# Mutating a nanobody against a HicB family antitoxin

The target is a HicB family antitoxin from a toxin-antitoxin system of Cyanophyceae.

Target sequence: MTNTISHRGYVGQVTIDVEDNCLYAQLINAPKVHFTCEGQTVSELVKSFSSWIDDYIAGFSEAGLDVVQPQVLAAA

Starting nanobody, numbered sequentially along the chain: EVQLVESGGGQVETGGSLRLSCQASGSLSVFSFVAWFRQRPGKEREFVATIRTRSTQTTYGSSVKGRFTISRDNAKSTVYLQMNSLKPEDTAVYYCYAWNPGYNSWGQGTQVTVSS

Structure prediction before any mutation:
Amino acid sequence: MTNTISHRGYVGQVTIDVEDNCLYAQLINAPKVHFTCEGQTVSELVKSFSSWIDDYIAGFSEAGLDVVQPQVLAAA
Amino acid sequence: EVQLVESGGGQVETGGSLRLSCQASGSLSVFSFVAWFRQRPGKEREFVATIRTRSTQTTYGSSVKGRFTISRDNAKSTVYLQMNSLKPEDTAVYYCYAWNPGYNSWGQGTQVTVSS
Repeated sequence: MTNTISHRGYVGQVTIDVEDNCLYAQLINAPKVHFTCEGQTVSELVKSFSSWIDDYIAGFSEAGLDVVQPQVLAAA
Repeated sequence: EVQLVESGGGQVETGGSLRLSCQASGSLSVFSFVAWFRQRPGKEREFVATIRTRSTQTTYGSSVKGRFTISRDNAKSTVYLQMNSLKPEDTAVYYCYAWNPGYNSWGQGTQVTVSS
């Protein structure tokens, strides 16, 4: 059982935020990039995470900037 | 064509604060995200922060997390960068970059100088 979501090799650690009654994901395998997102359902959370990753890769590549590559995580 | 104009740069002492503005000539919502980058003399452009234009999602580079805050005001078509606890290594030209699939724009930059 994992509390993670992934997209294109990028992994988000999922946490339940009881006080705000939502789900929260924090990017864990791309050092130097601190990204979080929220959702009311797993589906919403995955959509937000995936859409950011897609736009990050495309937008930074078009700017001529390095895209921080996802690191392979040790077994979690 | 949507143009971006940065303002708010200047000289400040270590530990000080500045607030940068990036004003767009049209609606921010035509872009997927707006970002701040910076370029130190003789260095490559470095990622600082992003904000999604249609949500509240933000991203920060590790060197500025906890000190800088990106925000936006869609009614004013403006993205802000609040820079606190400034250090000499934050000295750079700061650029605003807005991106959507098939369309992007850069501002011309604003100089931030942090003295010892």

All structures and effects on binding described here are computed by a structure prediction model, and none has been measured in a laboratory.

## 1. F33N, T50E, R52N and Y97N

With F33N, T50E, R52N and Y97N, the binder is predicted to bind far more weakly than the starting design. Originally, binder F33 and T50 lie against target F60, binder R52 forms a salt bridge with target D55, and binder Y97 hydrogen-bonds to the backbone of target G59. The variant cannot be placed reliably. Losing aromatic surface and a positive charge plausibly hurts, but no single mutation can be blamed.

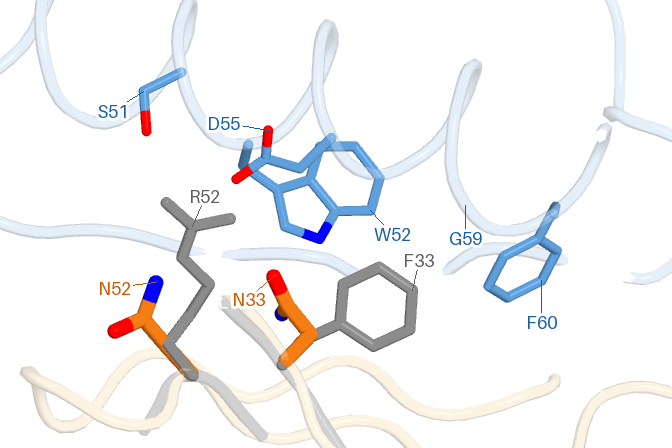
F33N and R52N, overlaid on the earlier pose, with old side chains gray, new ones orange, and target S51, W52, D55, G59 and F60 blue. These views use one predicted model apiece and draw its polar contacts as dashes; the text goes by what most predictions agree on, which may be fewer bonds.

## 2. F33Y, R52S, T59Q and Y97V

Combining F33Y, R52S, T59Q and Y97V sharply decreases predicted affinity relative to the start. Again, no trustworthy pose emerges. Serine cannot reproduce the salt bridge of binder R52, and glutamine may fit poorly where binder T59 meets target F35 and W52, though these effects cannot be separated.

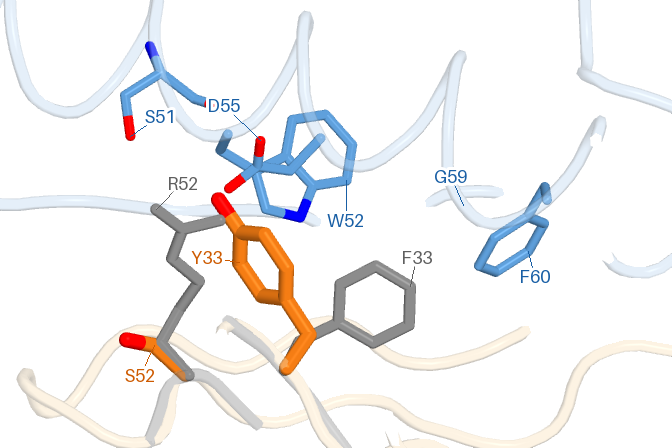
F33Y and R52S, superimposed on the earlier pose near target W52, D55 and F60.

## 3. S32K

S32K alone leaves predicted affinity essentially unchanged. In CDR1, serine's hydrogen bond to target D55 gives way to packing and a salt bridge, while binder R52 stops packing against target W52. Exposed salt bridges often gain little because both charges are already well hydrated. The starting design remains the running best.

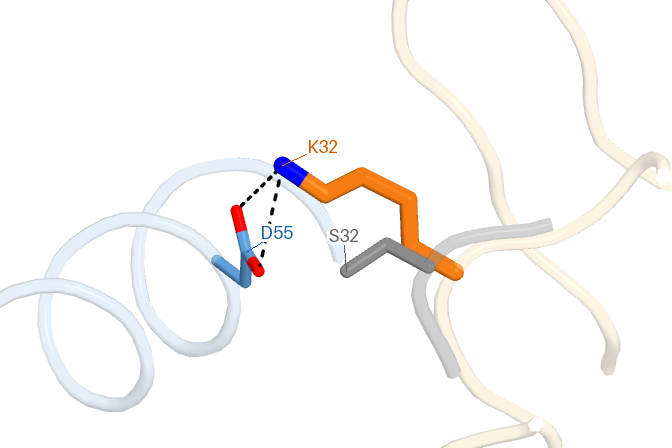
S32K beside target D55.

## 4. S32K and T59M

Pairing S32K with T59M is predicted to improve binding, and this variant becomes the running best. In CDR2, threonine touched target F35 and W52, whereas methionine reaches target V33, F35 and Y56. Binder K32 rests against target D55. Since S32K alone was neutral, methionine probably supplies the gain, its long, flexible, nonpolar side chain suiting this hydrophobic patch.

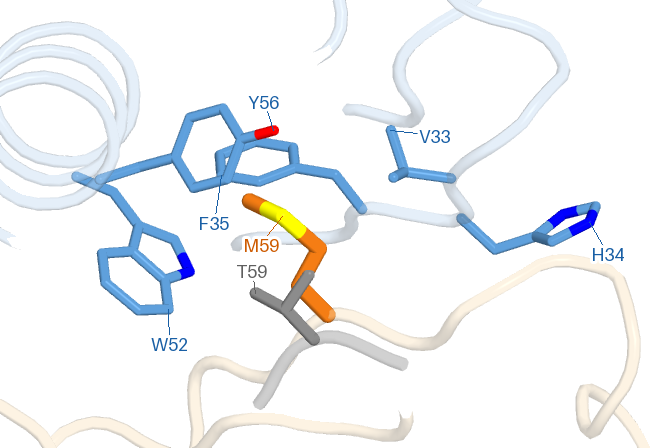
T59M among target V33, H34, F35, W52 and Y56.

## 5. R52L, T58D, W99T and P101R

The variant carrying R52L, T58D, W99T and P101R greatly underperforms the running best in silico. Binder L52 still meets target W52 but lacks arginine's hydrogen bond to target S51 and salt bridge to target D55. In CDR3, binder W99 covered target D55, A58, G59 and E62, while threonine only grazes the last two. These losses are likelier causes than the changes at binder positions 58 and 101, which made little contact to begin with.

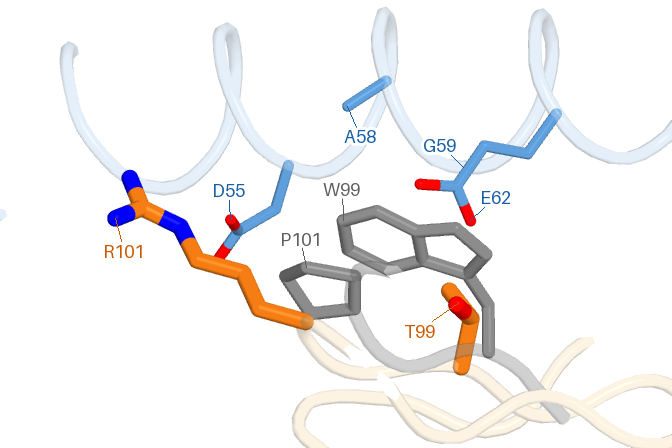
W99T and P101R with target D55, A58, G59 and E62.

## 6. T58I

T58I increases predicted affinity and is carried forward. This CDR2 residue only brushes target H34, F35 and T36 before and after, so direct contacts do not explain the gain. Its binder neighbor Q57 leaves target W52, packs against target F35 and hydrogen-bonds to the backbone of target S48. Isoleucine may act indirectly, by settling this segment alongside the target's strand.

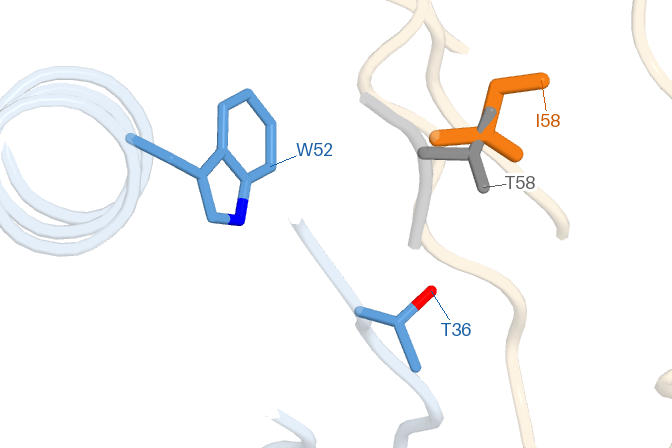
T58I near target T36 and W52.

## 7. I58S

With I58S, predicted affinity is lower, so isoleucine stays. Serine also touches the target only lightly, but binder Q57 loses its new contacts and binder M59 loses packing against target W52. This supports the idea that a bulkier, nonpolar residue at position 58 helps arrange its neighbors.

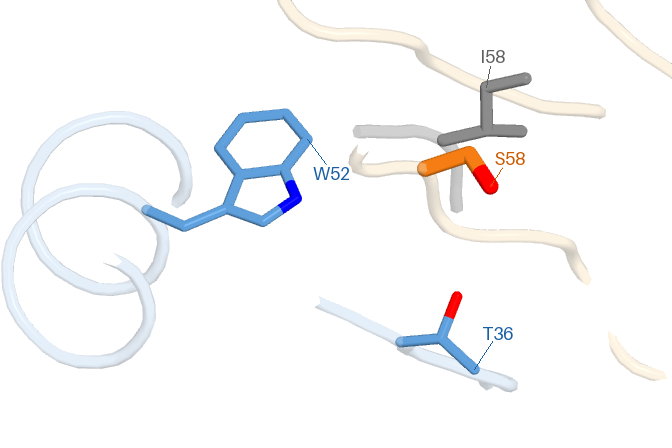
I58S near target T36 and W52.

## 8. Q57A

Q57A performs about as well as the running best in silico and is not adopted. Alanine keeps contact with target F35 but gives up target C37 and the hydrogen bonds to target S48. Meanwhile, binder I58 gains a backbone hydrogen bond with target T36, which may offset the loss.

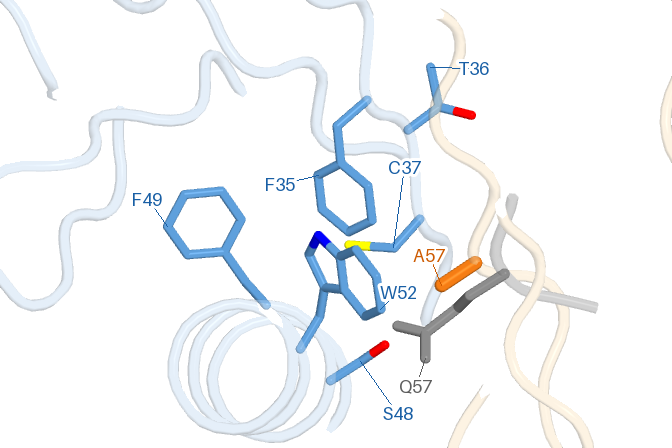
Q57A with target F35, T36, C37 and S48.

## 9. F33L, S55G, Q57A and G102N

The variant with F33L, S55G, Q57A and G102N is predicted to bind more tightly, and all four mutations enter the running best. Binder L33 retains contact with target W52 and F60 and trades target G59 for D55. Binder A57 lies against target F35 and W52, while binder G55 and N102 make no lasting contact.

Binder A35 and T50 also pick up packing against target F60, perhaps because the smaller leucine lets that ring settle closer. Q57A alone was neutral, but the source of the gain is not isolated.

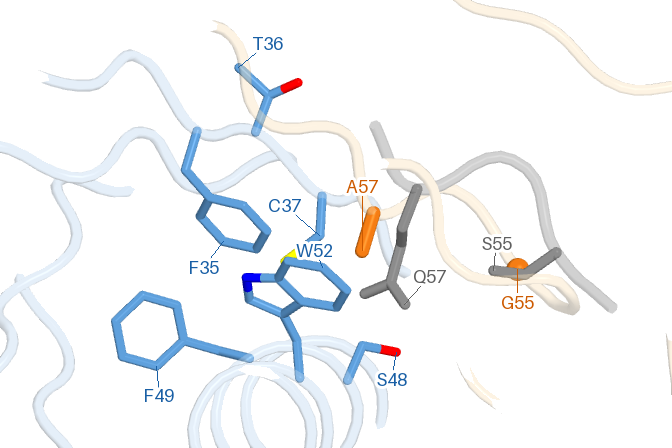
Q57A and S55G with target F35, C37, S48 and W52.

## 10. A35I, I51D, I58H and M59F

Together, A35I, I51D, I58H and M59F are predicted to impair binding severely. Binder I35 adds contact with target L65, and binder F59 reaches target F60 but leaves target F35. Binder H58 loses the backbone hydrogen bond to target T36, and framework residues F37 and F47 each lose a packing partner. The larger side chains may crowd the interface, and aspartate at the usually buried binder position 51 may destabilize the fold.

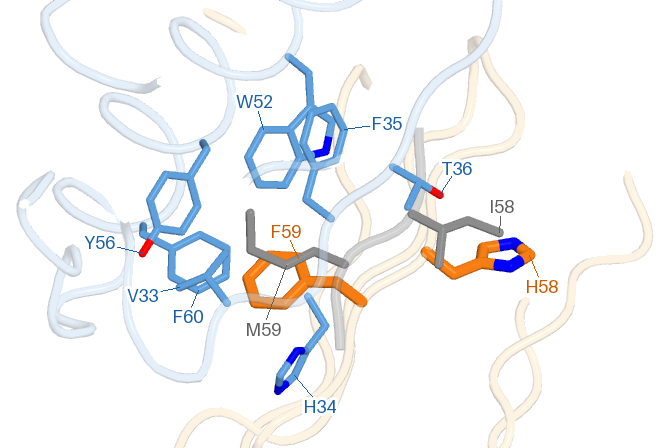
M59F and I58H with target H34, F35, T36, W52 and F60.

## 11. L33F, T56L, I58L and N104D

Introducing L33F, T56L, I58L and N104D decreases predicted affinity. Binder L56 and L58 hold backbone hydrogen bonds to target E38 and T36, and binder D104 has no persistent contact. Binder F33 regains target G59, but binder A35 and T50 lose their packing against target F60, and binder R52 loses its salt bridge. This fits a preference for leucine at position 33 without proving it.

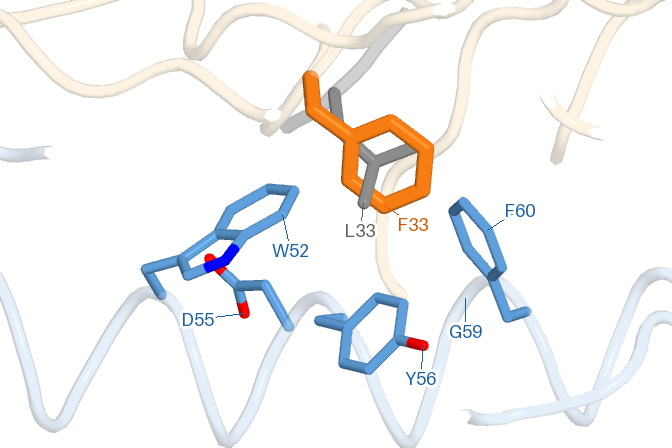
L33F among target W52, D55, Y56, G59 and F60.

## 12. I58T and M59T

Reverting two positions with I58T and M59T gives much lower predicted affinity. Binder T58 keeps the backbone bond to target T36. Binder T59 still touches target V33 and F35, but no longer reaches target Y56 and replaces packing against target W52 with a hydrogen bond. That polar contact appears to be a poor substitute for nonpolar burial, although either reversion could contribute.

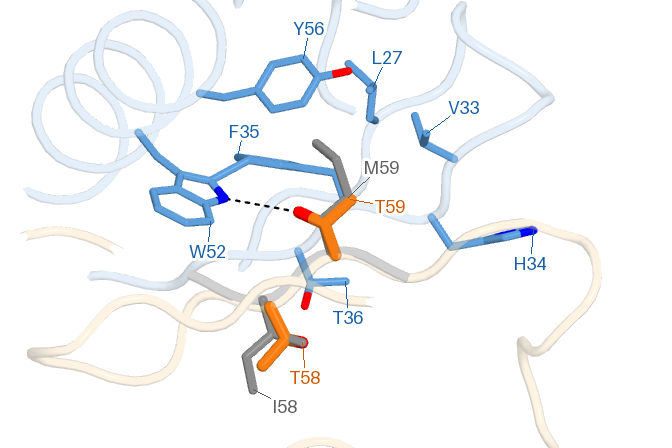
M59T and I58T with target V33, F35, T36, W52 and Y56.

## 13. W99L

W99L by itself is predicted to impair binding greatly. Tryptophan spans target D55, A58, G59 and E62 and hydrogen-bonds to E62, whereas leucine contacts only G59. Small alanine and glycine residues leave a shallow surface on the target helix, which probably suits a broad, flat ring. Leucine offers neither that shape nor a side-chain hydrogen bond donor.

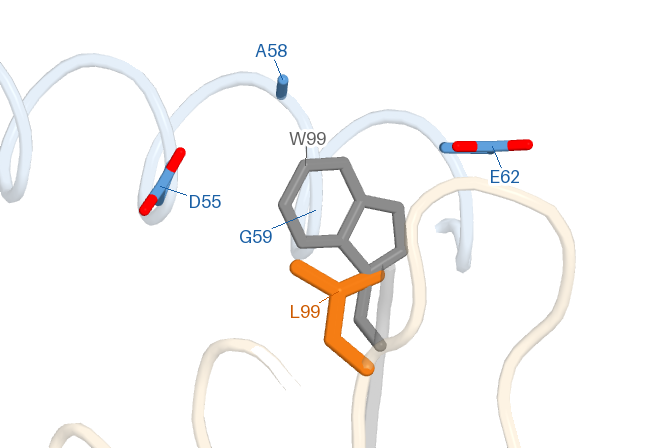
W99L against target D55, A58, G59 and E62.

## 14. T56S and M59T

With T56S and M59T, the binder is predicted to bind much more weakly than the running best. Binder S56 preserves threonine's contacts with target E38. Binder T59 again loses packing against target W52 and Y56, and binder L33 slips off target F60. The contacts point to position 59.

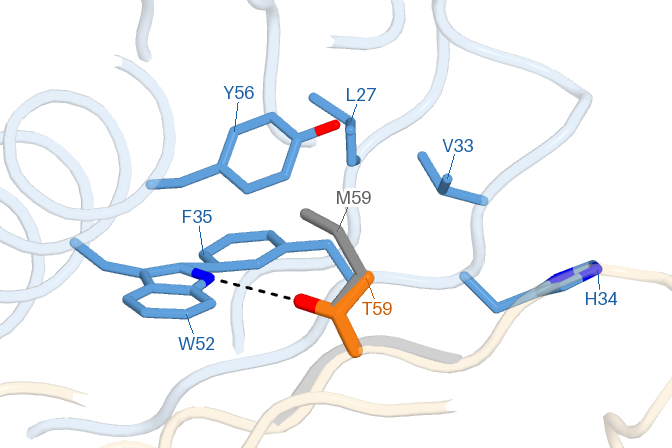
M59T with target V33, F35, W52 and Y56.

## 15. T56S

T56S alone makes no appreciable difference to predicted affinity, so threonine is kept. Both residues touch target E38 and hydrogen-bond to its backbone, suggesting that threonine's methyl group is dispensable. This implicates M59T in the large loss of variant 14.

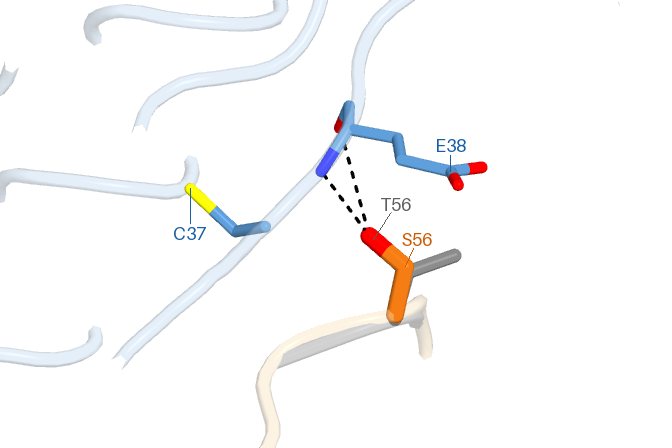
T56S beside target C37 and E38.

## 16. A57M, M59F, W99F and N104L

The combination of A57M, M59F, W99F and N104L underperforms in silico by a wide margin. Its pose is too uncertain for new contacts to be read. It replaces both binder M59, over the hydrophobic patch, and binder W99, whose hydrogen bond to target E62 phenylalanine cannot make. Both are plausible causes, but neither is isolated here.

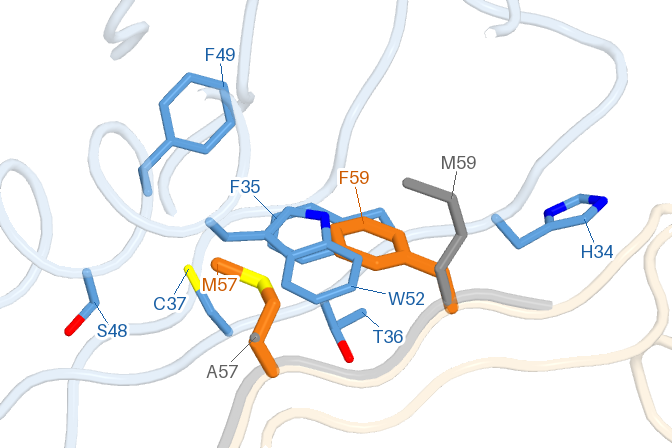
M59F and A57M, laid onto the earlier pose near target F35, C37 and W52.

## The best design and what the target wants

Variant 9 is the best overall, with a confidently modelled interface and far higher predicted affinity than the start. It carries S32K, F33L, S55G, Q57A, T58I, T59M and G102N.

Final sequence: EVQLVESGGGQVETGGSLRLSCQASGSLSVFKLVAWFRQRPGKEREFVATIRTRGTAIMYGSSVKGRFTISRDNAKSTVYLQMNSLKPEDTAVYYCYAWNPNYNSWGQGTQVTVSS

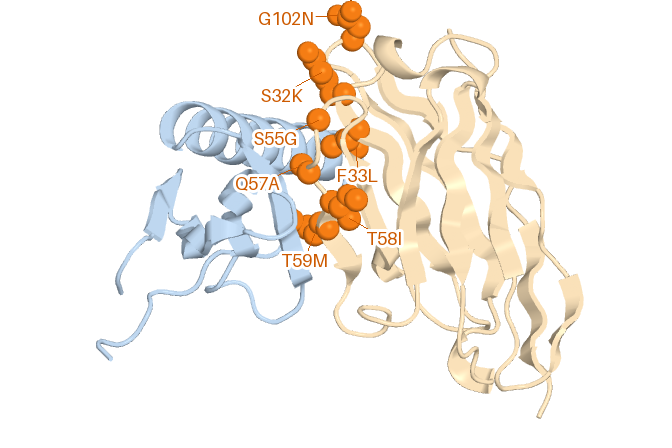
The final complex, with the target pale blue, the binder pale orange and side chains that differ from the start shown as orange spheres.

The predictions most clearly favor two binder anchors: a flexible, nonpolar methionine at 59 against target V33, F35, W52 and Y56, and tryptophan at 99 across the target helix. They also favor isoleucine at binder position 58, whose backbone, like that of binder Y60, pairs with the target's strand.

Less directly tested are the nonpolar surfaces of binder L33, A35, F37, F47 and T50 around target F60, the positive charge of binder R52 facing target D55, and binder Y97 bonding to the backbone of target G59. Binder positions 32, 56 and 57 tolerate the single mutations tried.

The predictions argue against serine at binder position 58, threonine at 59 and a smaller side chain at 99. More tentatively, they disfavor removing binder R52 or adding bulk around the target's aromatic patch.